Side-chain changes in a minibinder against a hemerythrin-like protein

A surface that mixes exposed aromatic rings with acidic and basic groups sets a binder two tasks: to cover the nonpolar patches, and to compensate any polar group that loses its water. This site on a bacterial hemerythrin-like domain-containing protein posed both to a helical minibinder of 91 residues.

Target sequence: MQFIVWSDFFSTGINYIDGQHKKLIDIANDFHASVKNNANKSTMFSILNHLVSYAEEHFADEELIMRKAGVSAEHFEYHKDLHEKLTLSVFELNSELERGEPKTLHEIEVFLNDWLIKHILEEDRKMLPYSAKLKNYNPMMN

Starting binder sequence: SEEARRKVIKKLEKEIEEIEKKYEELKSKGEYTEEDKDEIYDLLIRIPAIKQMLRNLLEDSEDEEEKKKIKEYQEKLNEWEEILKEFLKSQ

All structures and outcomes here came from computation, not from measurement.

In the starting model, binder helix 2 ran across target Phe3, Phe9 and Phe10 and reached target His106, Glu122 and Arg125. Binder helix 1 lay beside target Val110 and Asp114. Each trial made one or more changes to the best binder so far, called the parent sequence.

1. The change p.Leu44Phe replaced a helix 2 leucine that rested against target Phe9. Computed binding went down. The variant could not be placed on the target with confidence, perhaps because a rigid ring fitted less well beside Phe9 than leucine did.

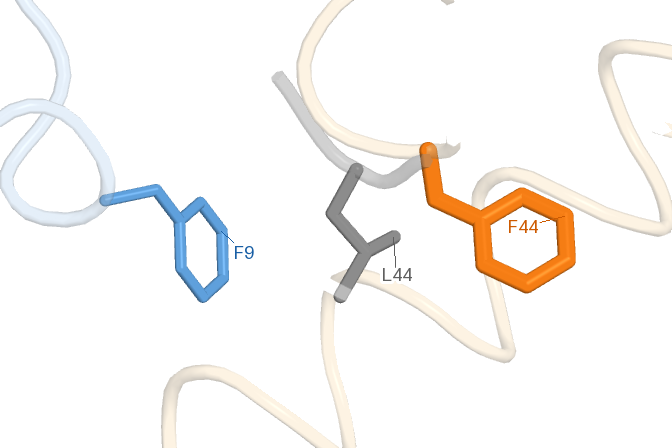
The change p.Leu44Phe near target Phe9, laid onto the parent pose, with the old side chain gray, the new one orange and the target residue blue. Each close-up shows one of several predicted models, with close polar atoms joined by dashes; the discussion ignores those that don't recur across predictions.

2. The same leucine, with its contact to target Phe9, was removed by p.Leu44Gly. Again computed binding went down, and no reliable pose emerged. Glycine offers no side chain for packing and tends to loosen helices, so the two trials together suggested a preference for a medium-sized aliphatic residue.

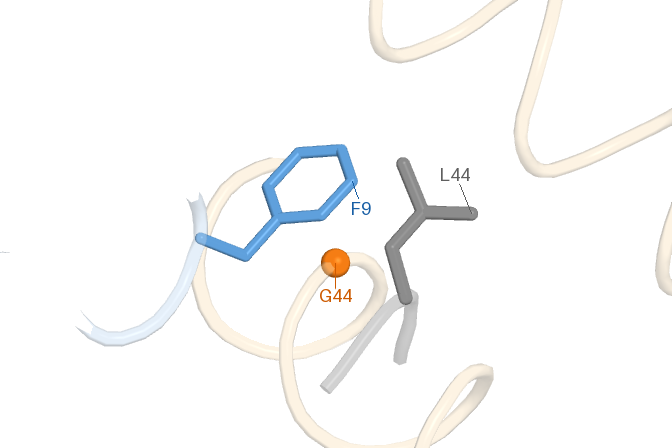
The change p.Leu44Gly beside target Phe9.

3. Two helix 2 changes came together, p.Ala49Pro and p.Asp60Tyr. The alanine had grazed target Phe3, Asn113 and Ile117, and the aspartate had hydrogen-bonded to target His106. Computed binding went down sharply, leaving the binder's position uncertain. Proline may have distorted the helix, or tyrosine may have displaced a useful polar contact, but the effects were not separable.

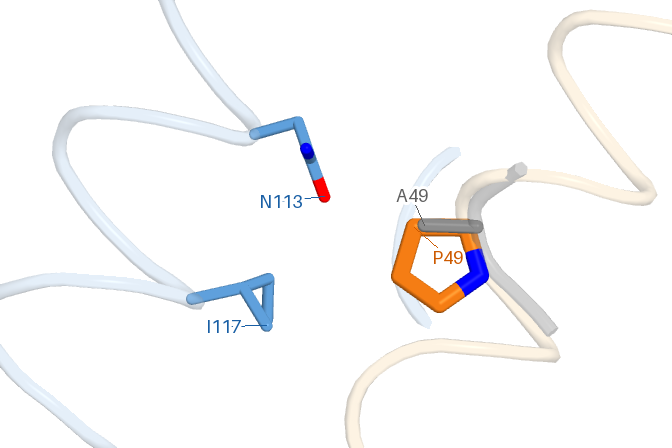
The change p.Ala49Pro with target Asn113 and Ile117.

4. This trial combined p.Lys11Arg in helix 1 with p.Ile45Trp in helix 2. The lysine had lain against target Val110 and formed a salt bridge with target Asp114, while the isoleucine had nestled among target Phe9, Phe10, Glu122 and Arg125. A large fall in computed binding followed, with no dependable model of the complex. Tryptophan plausibly overfilled the space, although arginine may also have contributed.

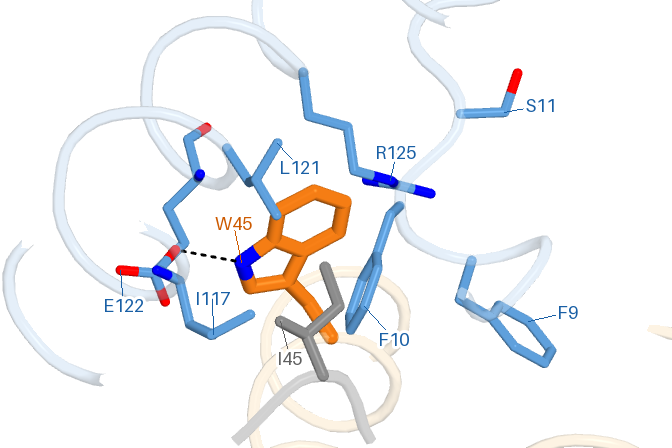
The change p.Ile45Trp among target residues including Phe9, Phe10, Glu122 and Arg125.

5. In helix 2, p.Asp42Ser replaced an aspartate that formed a salt bridge with target Arg125 but also pressed against the like-charged target Glu122. Computed binding went up greatly, and the variant became the parent sequence. Serine gave up the salt bridge and hydrogen-bonded to Glu122, while binder Glu15 gained packing against target Lys118. Replacing a repelling carboxylate with a neutral hydroxyl probably outweighed the lost ion pair.

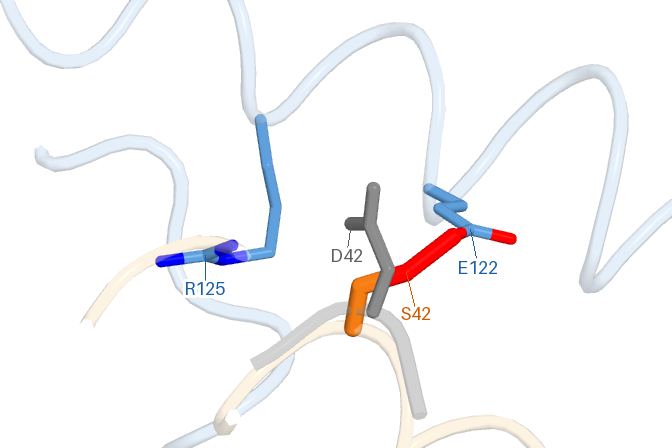
The change p.Asp42Ser with target Glu122 and Arg125.

6. The change p.Pro48His altered a helix 2 proline that had no consistent contact with the target. Computed binding went down steeply. No trustworthy pose was obtained, and the contacts did not explain the loss.

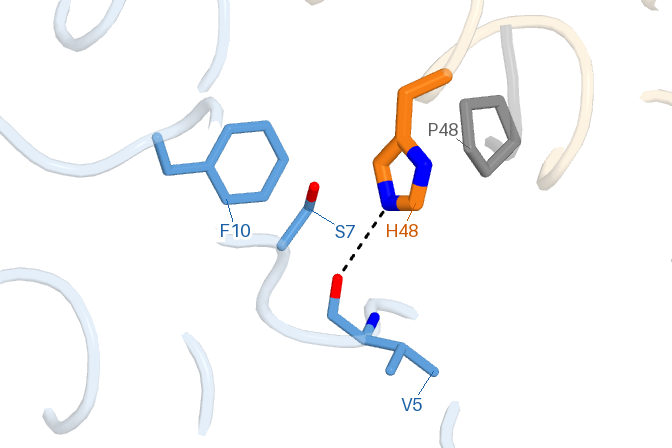
The change p.Pro48His near target Val5, Ser7 and Phe10.

7. Two neighbours of target His106 were altered by p.Arg5Gln and p.Leu57Met. The arginine had brushed it from helix 1, and the leucine had packed against it from helix 2. The pair sent computed binding far down. Methionine still touched His106, whereas glutamine made no lasting target contact. Lost charge or methionine's flexibility may have mattered, but such modest contact differences hardly accounted for the size of the fall.

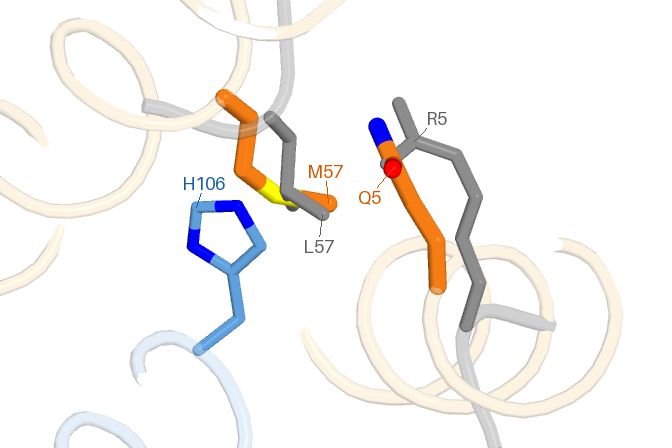
The changes p.Leu57Met and p.Arg5Gln around target His106.

8. In helix 1, p.Glu15Ala shortened a glutamate that hydrogen-bonded to target Asn113, leaned on target Lys118 and lay near the negative charge of target Asp114. Computed binding went down markedly, and the pose became uncertain. The glutamate's contacts were apparently worth more in this parent sequence than any relief from repulsion.

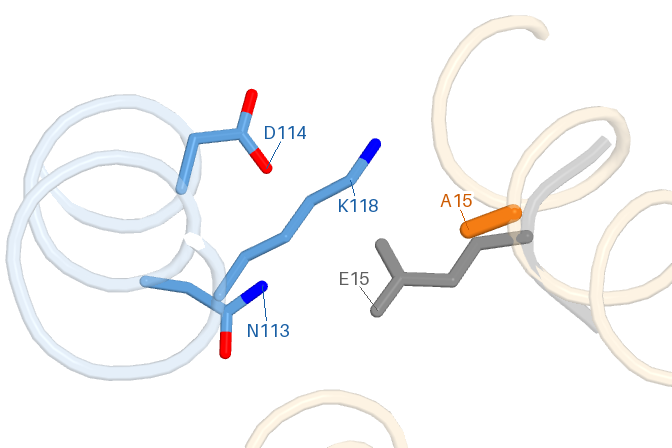
The change p.Glu15Ala with target Asn113, Asp114 and Lys118.

9. The changes p.Asp38Glu and p.Asn56Ala both lay in helix 2, where the aspartate had formed a salt bridge with target Arg125 and the asparagine a hydrogen bond with target Glu109. There was a large drop in computed binding, with no convincing placement of the binder. Alanine's side chain cannot hydrogen-bond, and the longer glutamate may have misplaced its charge. Either could have been responsible.

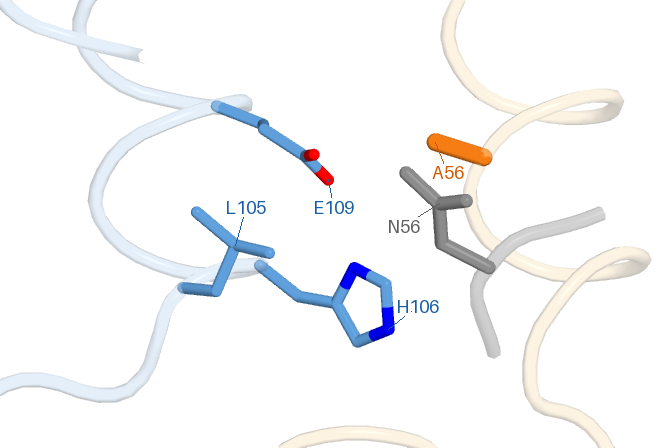
The change p.Asn56Ala near target Leu105, His106 and Glu109.

10. With p.Asp60Ser, a small neutral residue replaced the helix 2 aspartate that hydrogen-bonded to target His106. Computed binding went down. Serine kept a hydrogen bond to the histidine, which suggested that the carboxylate's charge or reach made it the better partner.

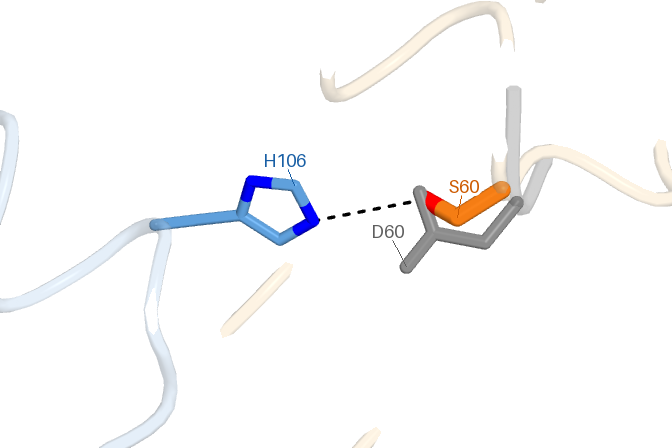
The change p.Asp60Ser beside target His106.

11. The change p.Arg46Ser removed a helix 2 arginine that lay against target Glu122, close to the likewise positive target Lys118. Computed binding went down a long way, and no reliable complex was modelled. A long, positive side chain beside Glu122 probably gave more than its proximity to the lysine cost.

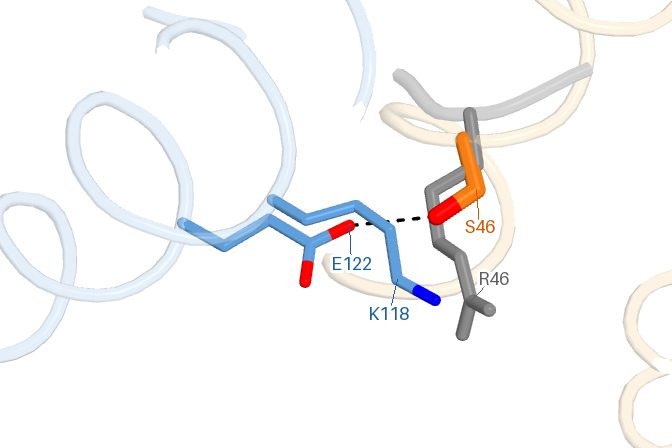
The change p.Arg46Ser with target Lys118 and Glu122.

12. This trial paired p.Pro48His with p.Asn56Ser in helix 2. The proline had lacked a regular target partner, and the asparagine had hydrogen-bonded to target Glu109. Computed binding went up, and both changes joined p.Asp42Ser in the parent sequence. Histidine packed against target Val5 and Phe10 and hydrogen-bonded to the Val5 backbone, while serine kept the bond to Glu109. Binder Ala49 gained a backbone hydrogen bond to target Asn113 and packing against target Ile117, whereas binder Glu15 lost its hold on target Asn113 and Lys118. Because p.Pro48His alone had been very unfavourable, the shorter serine may have let the helix settle so that histidine fitted. The serine change was not tested alone.

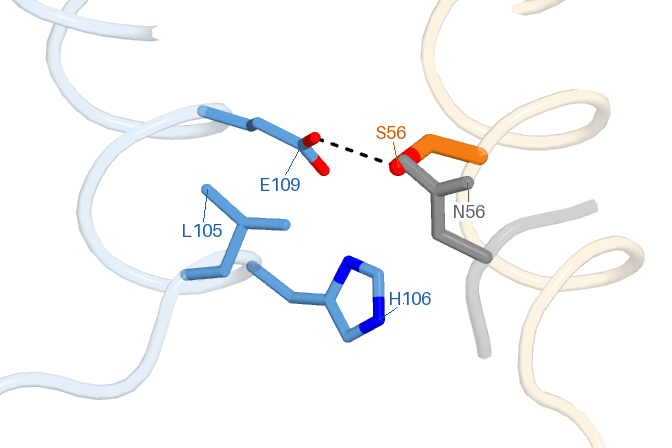
The change p.Asn56Ser near target Leu105, His106 and Glu109.

13. The changes p.Ala4Met in helix 1 and p.Leu44Pro in helix 2 replaced residues touching target Glu107 and Phe9, respectively. Computed binding went down heavily. Both new residues kept those partners, but binder Tyr41 lost its contact with target Phe9, binder Leu88 gained one, and binder Val8 parted from target His106. Proline may have bent helix 2 and shifted the interface, though a cost from methionine could not be excluded.

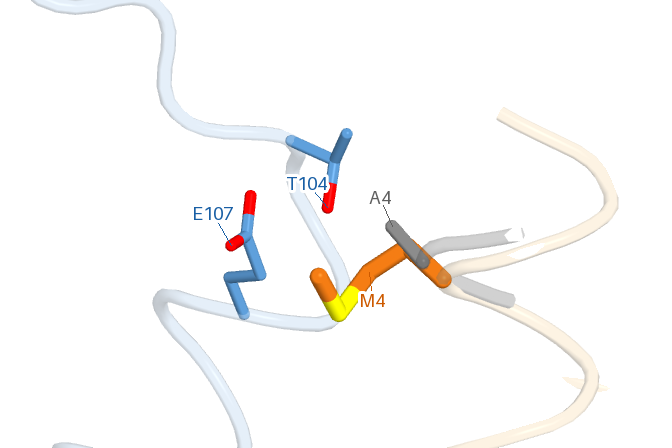
The change p.Ala4Met with target Thr104 and Glu107.

14. At the binder's amino terminus, p.Ser1Asp was combined with p.Gln52His in helix 2. The serine had only skimmed target Thr104, whereas the glutamine had packed against target Phe3 and hydrogen-bonded to target Asn113 and the backbone of target Val5. Computed binding went far down, and the pose was left unresolved. Histidine may have been unable to span the glutamine's partners, but the trial did not isolate that change.

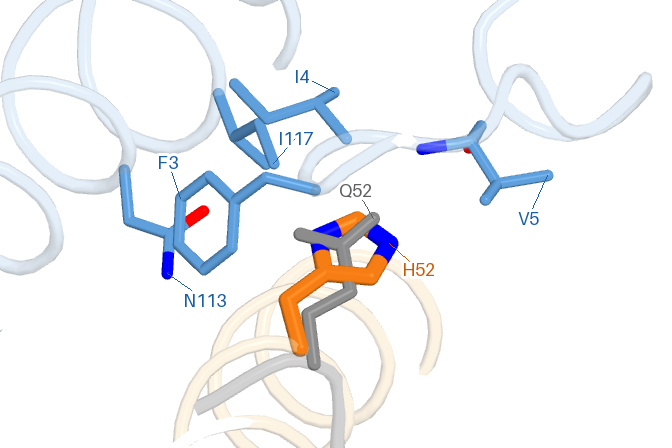
The change p.Gln52His among target Phe3, Ile4, Val5, Asn113 and Ile117.

15. In helix 1, p.Val8Ile enlarged a valine that sat against target His106 and Val110. Computed binding stayed about level, and the parent sequence was kept. Isoleucine retained both contacts and reached target Glu107. Binder Glu15 gained a salt bridge to target Lys118, but binder Lys11 also came near that positive charge, so gains and costs may have cancelled.

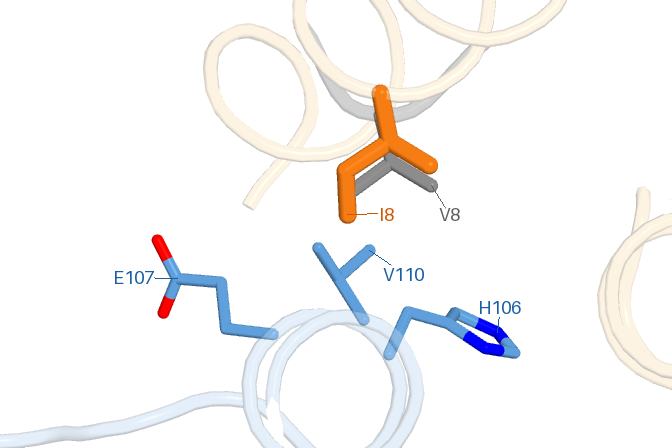
The change p.Val8Ile with target His106, Glu107 and Val110.

16. The change p.Ala4Gln lengthened the helix 1 residue resting on target Glu107. Computed binding went down. Glutamine kept the packing and added a hydrogen bond to Glu107, while binder Lys11 drew close to target Lys118. The new bond may not have repaid that repulsion and the cost of ordering a flexible side chain.

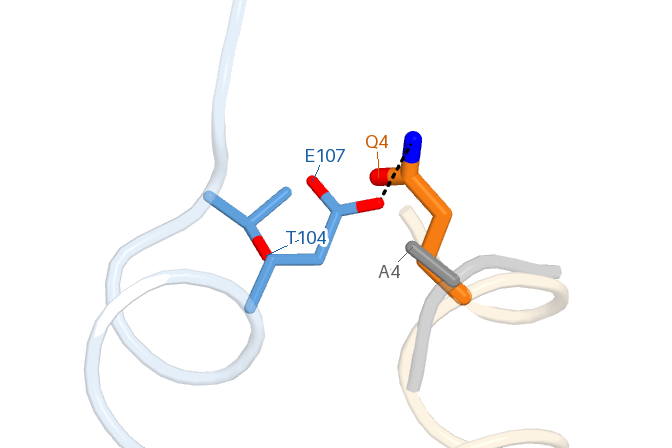
The change p.Ala4Gln with target Thr104 and Glu107.

The best design came from trial 12 and carried p.Asp42Ser, p.Pro48His and p.Asn56Ser. Its computed binding was far above that of the starting binder, and its interface was predicted with confidence.

Final binder sequence: SEEARRKVIKKLEKEIEEIEKKYEELKSKGEYTEEDKDEIYSLLIRIHAIKQMLRSLLEDSEDEEEKKKIKEYQEKLNEWEEILKEFLKSQ

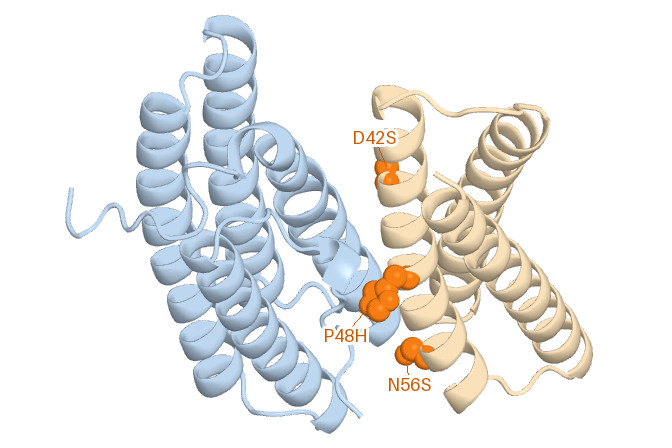
The whole final complex, with the target pale blue, the binder pale orange and the side chains that differ from the start shown as orange spheres.

The predictions favoured an interface carried mainly by binder helix 2, with aliphatic Leu44 and Ile45 at the target's Phe9 and Phe10 patch, a small Ala49, and Gln52 and Met53 against target Phe3. Near target Glu122 they favoured a neutral hydrogen-bond donor at binder position 42 and a long, positive residue at 46. Target His106 was better served by aspartate than serine at binder position 60. Histidine at binder position 48 was favoured with serine at 56, but not with asparagine there. On binder helix 1, the preferred design kept a small Ala4, a branched nonpolar residue at 8, Lys11 facing target Asp114, and Glu15.

The predictions argued against an acid beside target Glu122, against phenylalanine or glycine at binder position 44, and against trimming a charged residue merely because a like charge lay nearby. Paired changes also cast doubt, less directly, on new prolines in binder helix 2 and a bulky ring at position 45. An added contact did not by itself ensure better computed binding.